# Side-chain choices in a minibinder against a hydrogenase maturation protease

The target is a hydrogenase maturation protease from the PVC group, possibly a single domain of it: MKQTIIICLGNPLMRDEGIGIRLASELSPHLADNPDVEVLDLGTGGLTVVHAIEGRKKVVFVDCAIMGEPPGTMRQFTPEEVLSKKVRTRYSLHEGDLLDTLELSRRLGECPEDIIIFGIEPDEVAPGEGLSEELQSNIPHYVETILKELGIPNAK

The starting binder has 67 residues: MSTARQERKFRLLFSEVEDFISPREAEELYSLFRQMLAAESEEEKEFWLSQLVERVKQLKAEHRARQ

Modelled complex:
């Protein structure tokens, strides 16, 4: 079991709500030979997220989030910031599921100490596949930002 | 707390132990969950949620001791 996990959440059938899932595939080549870091596409999350974070030293969540920012904006949060409602964030179709997962993980005494949540502001949310131009054009930036947080060289 | 959120929290907790608990232990968790659903106040619902969490922690600890 790798010590660091990137958990990508989203719904690829709702346009930009699929950004986290798209980033799972974009990050995967950078991690293929990494002994310490893995990336998982966990879709809309649900029951598997609590299991996936158990025993990890570091967890990075990547998801679409309505934050009141310009479309395409990526922001970084701690669980404390999200759970305290210090910031106005709304994660897409799994709003509540992530918060409930983190709350229960903490109450079970199994929550990793080092958790980072990346939220990406959508431009287009509607039934359909494919990202908006805004999010699509920013994918290299999102990948670079995430890899930098993890200390992983972005070998282009 | 809505019934849907209570159900979600129970499913998350139950999933932590469902692969190894006995039918009696599962029924105990369901009983605690039914009491949480029936509670009239948020304070009482929180009490039963805490009981569920504690029982799940105990079941996981017992399982780890057998491994």
């Amino acid at each position: 079991m790798k010590q660091t996990i990137i958990i990508c959440l989203g719904n690829p059938l709702m346009r930009d709500e699929g950004i986290g899932i798209r980033l799972a595939s974009e990050l995967s080549p950078h991690l293929a030979d990494n002994p310490d870091v893995e990336v998982l596409d966990l879709g809309t999350g649900g029951l598997t997220v609590v299991h996936a974070i158990e025993g990890r030293k570091k967890v990075v969540f990547v998801d679409c989030a309505i934050m009141g920012e310009p479309p395409g904006t990526m922001r970084q949060f701690t669980p404390e910031e999200v759970l305290s409602k210090k910031v106005r964030t709304r994660y897409s179709l799994h709003e509540g599921d992530l918060l409930d997962t983190l709350e229960l993980s903490r109450r079970l005494g199994e929550c990793p100490e080092d958790i980072i949540i990346f939220g990406i502001e959508p431009d287009e949310v509607a039934p359909g596949e494919g990202l908006s131009e805004e999010l699509q054009s920013n994918i290299p930036h999102y990948v670079e930002t995430i890899l930098k947080e993890l200390g992983i060289p972005n070998a282009k | 707390m809505s019934t849907a959120r209570q159900e979600r929290k129970f499913r998350l907790l139950f999933s932590e132990v469902e692969d190894f608990i006995s039918p009696r232990e599962a029924e105990e968790l369901y009983s605690l969950f039914r009491q949480m659903l029936a509670a009239e106040s948020e304070e009482e619902k929180e009490f039963w949620l805490s009981q569920l969490v504690e029982r799940v922690k105990q079941l996981k600890a017992e399982h780890r001791a057998r491994q």

The site is mostly helical. Target Leu47, Val50, Leu104 and Leu108 supply hydrophobic surface, bordered by the acidic Glu54, Asp97, Asp100, Glu103 and Glu110 and the basic Arg107. The binder meets it with helices 1 and 3.

All structures and binding effects here come from computation, not measurement. Each trial makes replacements in the binder and is compared with the baseline, meaning the best design up to that point.

## The surface around target Leu104 and Leu108

Trial 1 is E16H. Binder Glu16 rests on target Val50 and Leu108, close to target Glu54 and Glu110. If E16H is introduced, the predicted verdict for binding is improvement. His16 keeps the hydrophobic contacts and probably helps by removing a negative charge from an acidic neighborhood. This becomes the baseline.

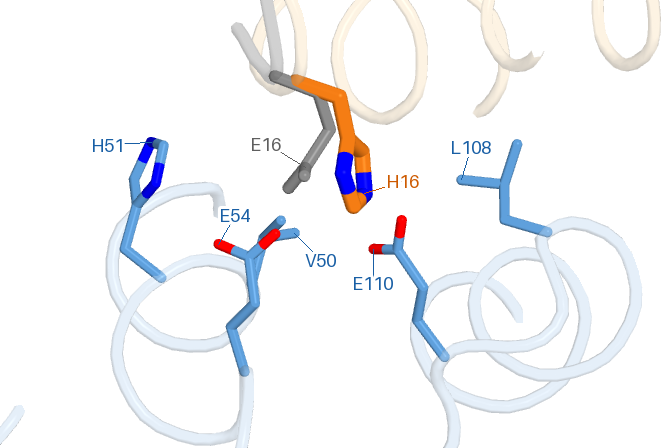
E16H near target Val50, His51, Glu54, Leu108 and Glu110, with the old side chain gray, the new one orange and target residues blue. Dashes in these pictures mark polar contacts in a single prediction; the description keeps to bonds found in a majority of the models.

Trial 2 is L12E+E46Y. Binder Leu12 lies against target Leu47, Asp100 and Leu104, while Glu46 forms a salt bridge with target Arg107. The pair yields a far looser predicted binder, with no reliable placement on the target. Burying a carboxylate beside an aspartate is probably costly, but tyrosine also gives up the salt bridge, so either could be responsible.

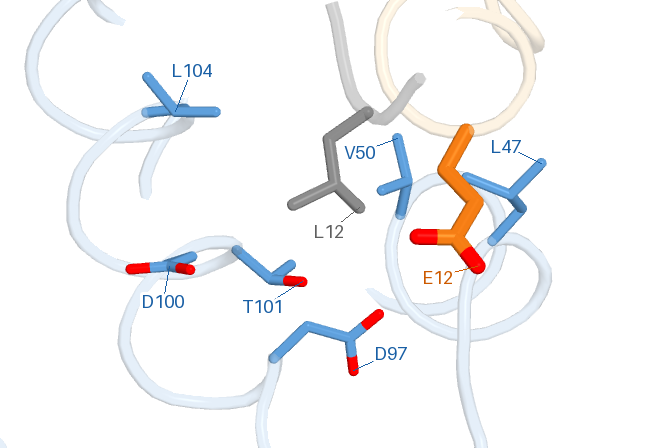
L12E overlaid on the baseline pose, among target Leu47, Val50, Asp97, Asp100, Thr101 and Leu104.

Trial 3 is V56L, at a helix 3 valine that leans on target Leu108. Following V56L, predicted binding is reduced. Leu56 only grazes Leu108 despite being larger, which suggests that valine's compact shape fits this spot better.

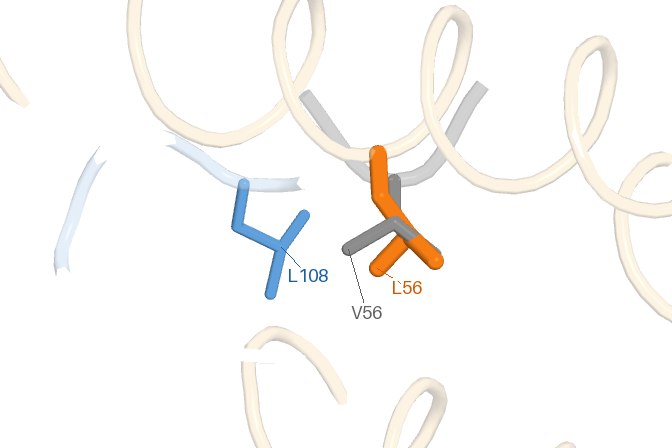
V56L beside target Leu108.

Trial 4 is K9P+L13E+L49I. Binder Lys9 lies along target Asp100 and Leu104 and pairs with Glu103. Binder Leu13 covers target Leu104 and Leu108, and Leu49 meets target Arg107. This variant loses predicted affinity and docks differently. Pro9 has no lasting contact, Glu13 just brushes target His51, and Ile49 still meets Arg107. A proline within helix 1 and a charge facing the leucines are both plausible causes.

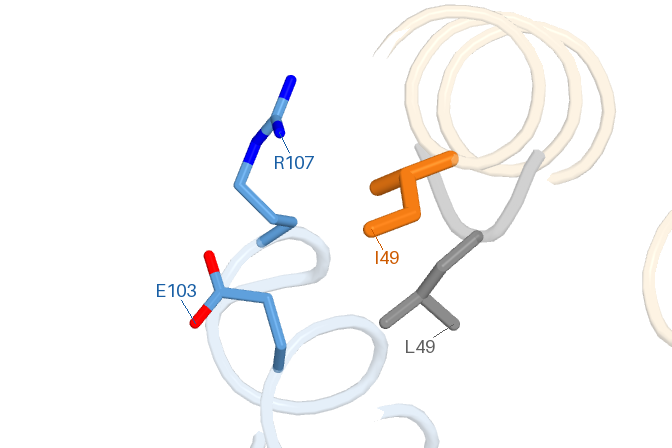
L49I near target Glu103 and Arg107, with the old binder overlaid on the variant's pose.

Trial 5 changes that same lysine alone, with K9G. If it is introduced, the predicted verdict is severe impairment, and the binder finds no dependable pose. Glycine has no side chain to cover target Leu104 and tends to destabilize helices, either of which could matter. Why the proline-containing variant suffers less is unclear.

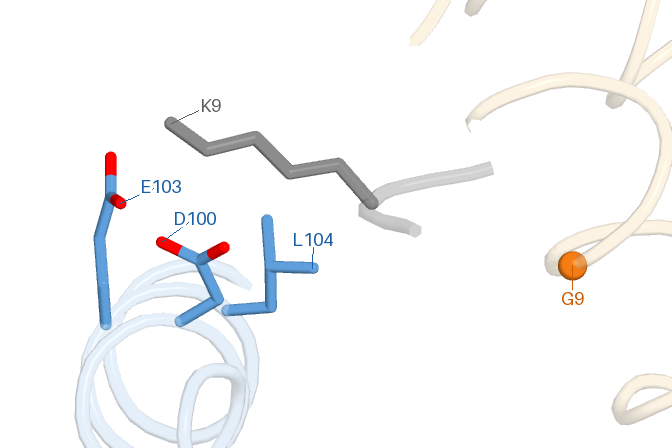
K9G overlaid on the baseline pose, near target Asp100, Glu103 and Leu104.

## The rim and the surface beyond it

Trial 6 is R5N+R64E. These arginines sit at opposite ends of the binder's interface, Arg5 pairing with target Asp100 and Arg64 with target Glu110. The combination yields a looser predicted binder. Asn5 keeps a hydrogen bond to Asp100, Glu64 makes no persistent contact, and binder Leu12 picks up target Val50. Losing positive charge along an acidic rim is the likely cost, though the share of each replacement is unknown.

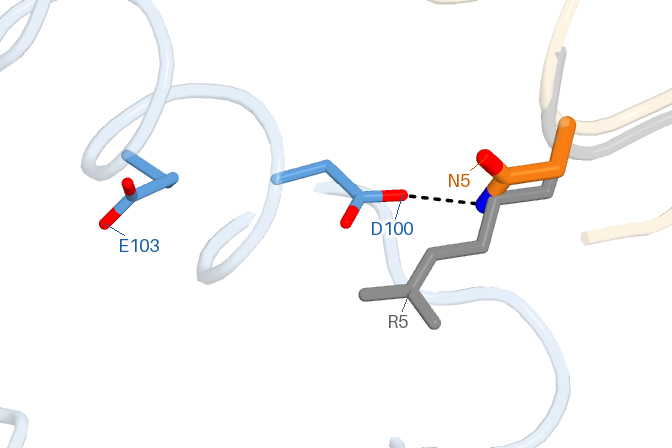
R5N near target Asp100 and Glu103.

Trial 7 is E25D, in helix 2, where the glutamate has no regular contact with the target. Following E25D, predicted binding is essentially unaltered. Asp25 also stays clear of the target and carries the same charge, so the baseline stands.

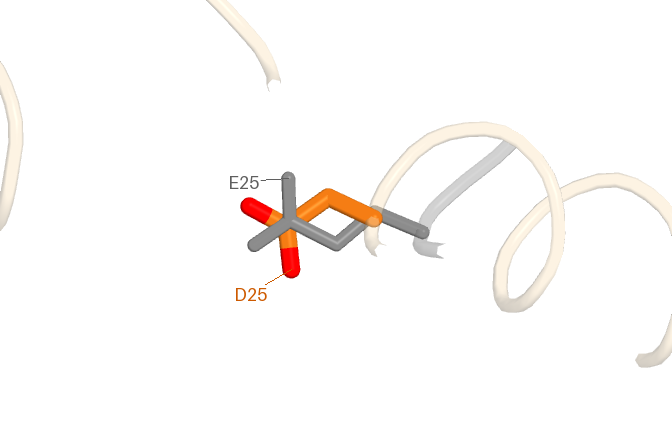
E25D, with no target residue close enough to draw.

Trial 8 is S22T, at a loop serine that is likewise off the interface. The S22T variant roughly keeps its predicted affinity. The added methyl group finds no partner on the target, and the replacement is not retained.

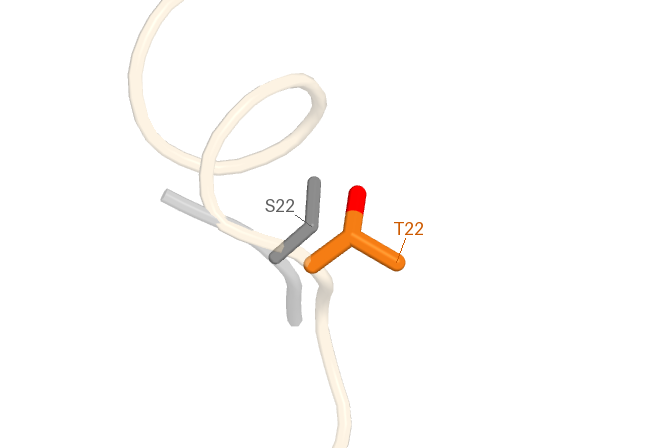
S22T, with no target residue within drawing range.

## The middle of helix 1 and the facing helix 3

Trial 9 is R5Q+L12I+H16R. Binder Arg5 pairs with target Asp100, Leu12 sits on target Leu47, Asp100 and Leu104, and His16 rests on target Val50 and Leu108. If all three are introduced, the predicted verdict is no real change.

Gln5 hardly reaches Asp100, while Ile12 keeps the leucine's contacts and adds Val50. Arg16 keeps the histidine's contacts and forms salt bridges with target Glu54 and Glu110, and binder Arg8 gains target Gly96. Gains and losses may cancel, so new salt bridges need not mean a better design overall. None of these replacements is kept from this trial.

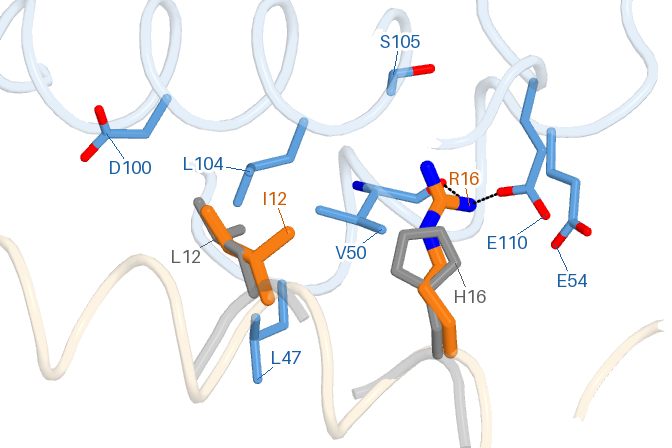
L12I and H16R among target Leu47, Val50, Glu54, Asp100, Leu104, Ser105 and Glu110.

Trial 10 is L12I+K60I. Binder Leu12 has the contacts just described, and Lys60 lies against target Glu110 while forming salt bridges with it and Glu54. Applied together, these replacements yield a tighter predicted binder, which becomes the baseline.

Ile12 now touches target Asp100, Thr101 and Leu104, and Ile60 stays against Glu110 without the salt bridges. Binder Arg11 takes over from Ser15 on target Leu47, and Arg8 reaches target Gly96. A closer fit may outweigh the lost charge pairs, since exposed salt bridges often contribute little, but neither isoleucine can be credited alone.

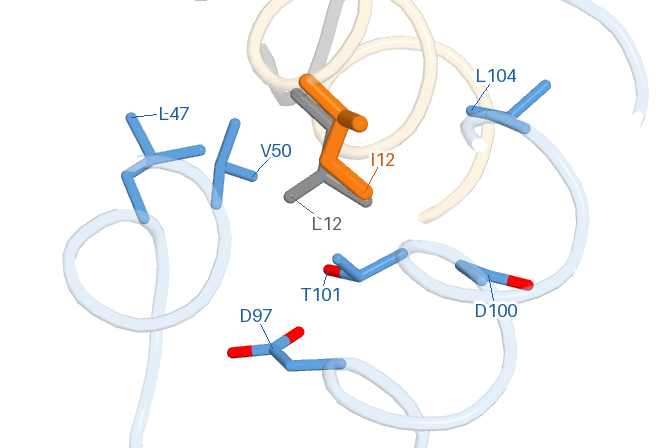
L12I among target Leu47, Val50, Asp97, Asp100, Thr101 and Leu104.

Trial 11 is E46D+L49N+V53I. All three helix 3 residues face target Arg107: Glu46 makes a salt bridge, Leu49 a glancing contact and Val53 a firmer one. Following these replacements, predicted binding is sharply reduced, and no trustworthy pose emerges. Aspartate has less reach, asparagine is polar and a poor helix former, and isoleucine adds bulk. Any of these could upset the fit around the arginine.

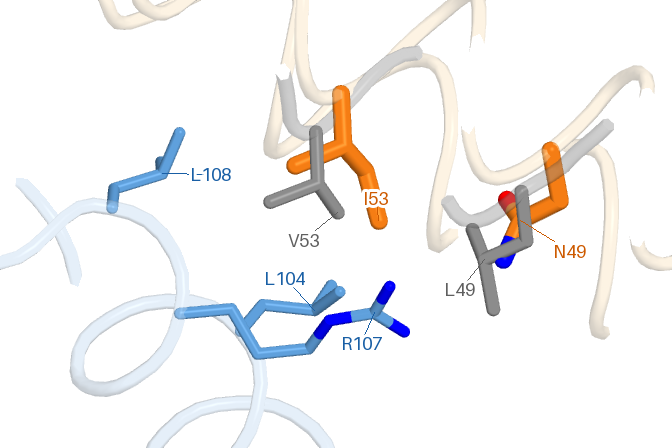
V53I and L49N near target Leu104, Arg107 and Leu108.

Trial 12 is K9M. Binder Lys9 still touches target Asp100 and Leu104 and pairs with Glu103. The K9M variant keeps about the same predicted affinity, and the baseline retains lysine. Met9 holds on to Leu104, while binder Arg5 takes up the salt bridge to Glu103. Set beside the glycine result, this suggests that position 9 needs a long, helix-friendly side chain more than a charge.

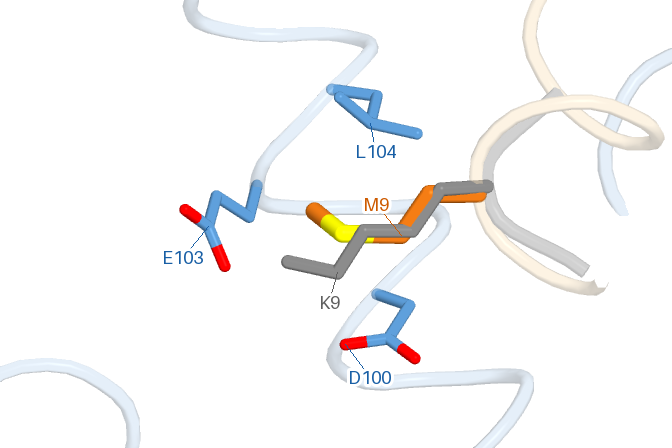
K9M near target Asp100, Glu103 and Leu104.

Trial 13 is I12L+R64K. Binder Ile12 sits against target Asp100, Thr101 and Leu104, and Arg64 pairs with target Glu110. If both are introduced, the predicted verdict is impairment. Leu12 contacts target Leu47, Val50 and Leu104, and binder Ser15 returns to Leu47. Lys64 fails to hold Glu110, and binder Ile60 loses it too. Positive charge alone may not suffice at 64, though the return to leucine could equally explain the drop.

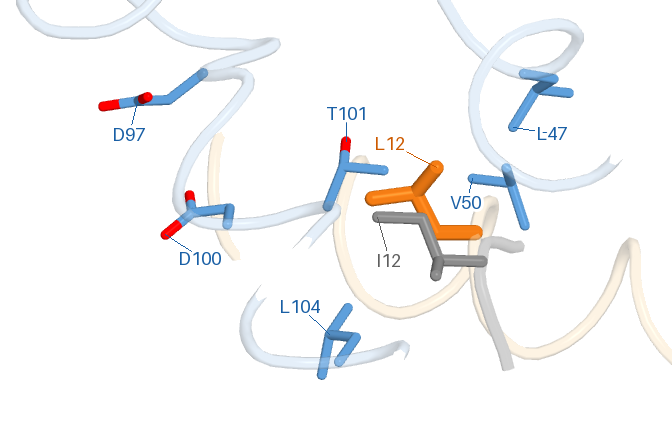
I12L among target Leu47, Val50, Asp97, Asp100, Thr101 and Leu104.

## Helix 1 across target Leu47, Asp97 and Asp100

Trial 14 is R8D+R11F+E46L. Binder Arg8 lies on target Gly96 and Asp97, with salt bridges to Asp97 and Asp100. Binder Arg11 rests on target Leu47, and Glu46 pairs with target Arg107. The set yields a much looser predicted binder with no settled pose. Asp8 would face two like charges and Leu46 cannot form a salt bridge, so the result says little about phenylalanine at 11.

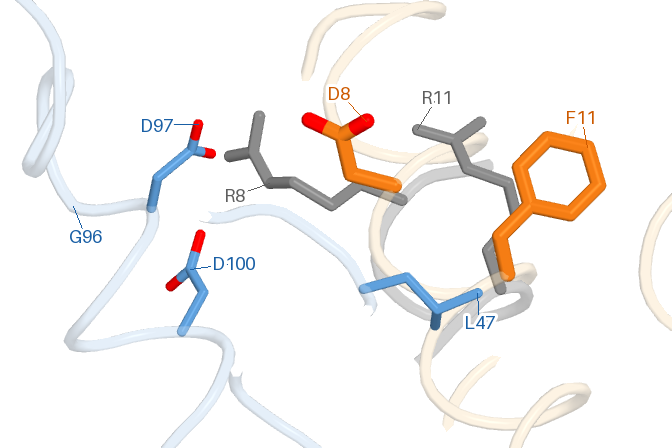
R8D and R11F near target Leu47, Gly96, Asp97 and Asp100.

Trial 15 is I12H+L13I+S15W. Binder Ile12 and Leu13 share target Leu104, with Leu13 also covering Leu108, while Ser15 skims target Leu47, Val50 and His51. Following these replacements, predicted binding is greatly reduced, and the docking is uncertain. A polar ring at 12, altered branching at 13 or a bulky indole at 15 could each keep helix 1 from seating.

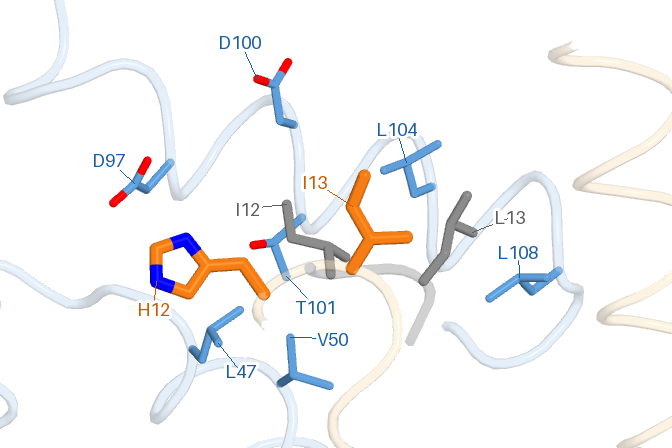
I12H and L13I overlaid on the baseline pose, among target Leu47, Val50, Asp97, Asp100, Thr101, Leu104 and Leu108.

Trial 16 is T3E+R11M+E43R. Binder Arg11 rests on target Leu47, whereas Thr3 and Glu43 have no lasting target contact. This variant gains predicted affinity and becomes the baseline. Met11 stays on Leu47, Glu3 and Arg43 remain off the interface, and binder Arg8 loses target Gly96. Methionine is a natural partner for leucine, but the contacts do not settle the cause, and the other two replacements may act through helix stability or longer-range electrostatics.

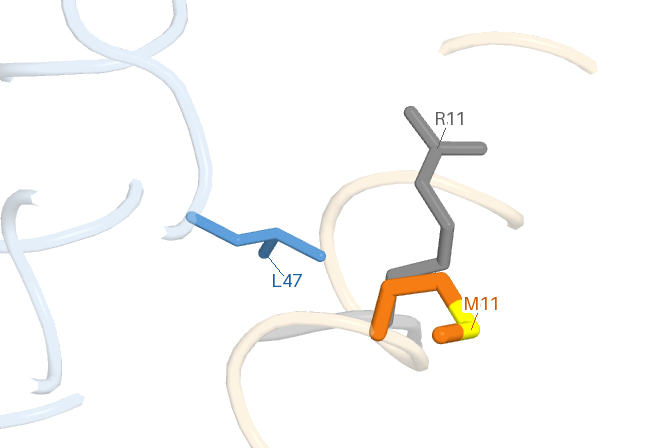
R11M beside target Leu47.

Trial 17 is R8E+V53T. Binder Arg8 forms salt bridges with target Asp97 and Asp100, and Val53 leans on target Arg107. If this pair is introduced, the predicted verdict is severe impairment, with no credible pose. As in trial 14, an acid at position 8 would probably be repelled by the aspartates. Thr53 also swaps a methyl for a hydroxyl at a packing site and may share the blame.

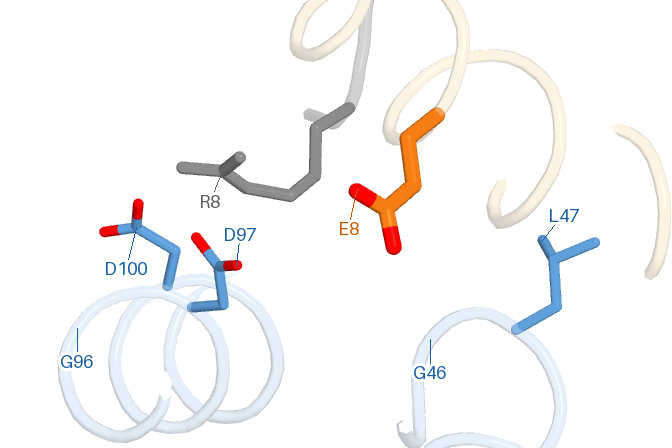
R8E near target Gly46, Leu47, Gly96, Asp97 and Asp100.

## The interface as a whole

The best design overall comes from trial 16 and carries T3E+R11M+L12I+E16H+E43R+K60I. Its modelled interface is confident, and it is predicted to bind far better than the start.

Final sequence: MSEARQERKFMILFSHVEDFISPREAEELYSLFRQMLAAESEREKEFWLSQLVERVKQLIAEHRARQ

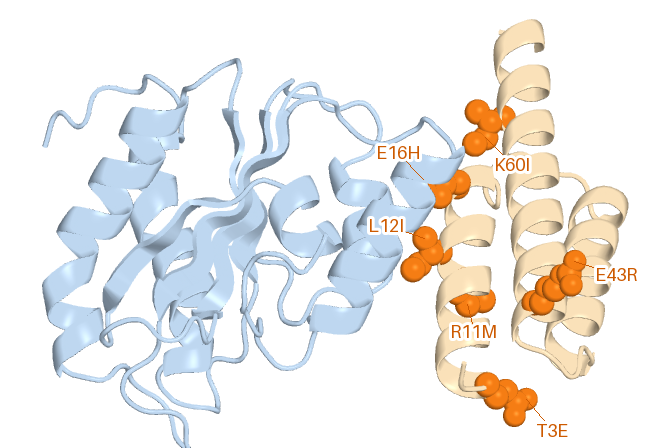
The final complex, with the target pale blue, the binder pale orange and side chains that differ from the start as orange spheres.

At the center, the predictions favor aliphatic side chains of the proper shape. Binder Ile12 and Leu13 cover target Leu104, while Leu13, Val56 and the stem of Lys57 cover target Leu108. Met11 rests on target Leu47, and Ile60 against target Glu110. Position 9 accepts lysine or methionine over Leu104. At 16 the predictions prefer histidine to glutamate, and in the final model it touches target Val50, Leu108 and Glu110 and hydrogen-bonds to Ser105.

Around that center, they favor complementary charge: binder Arg5 and Arg8 toward the target's Asp97 and Asp100 patch, and Arg64 toward target Glu110. Target Arg107 is held by binder Glu46, Ser50 and Val53. Most of these preferences rest on combined replacements and are correspondingly less certain.

The predictions argue against glycine at 9, leucine at 56 and an acid at 16. More tentatively, they disfavor proline in helix 1, acids at 8, 12, 13 or 64, and disturbing the residues around target Arg107. Conservative changes at 22 and 25, away from the target, are expected to make little difference.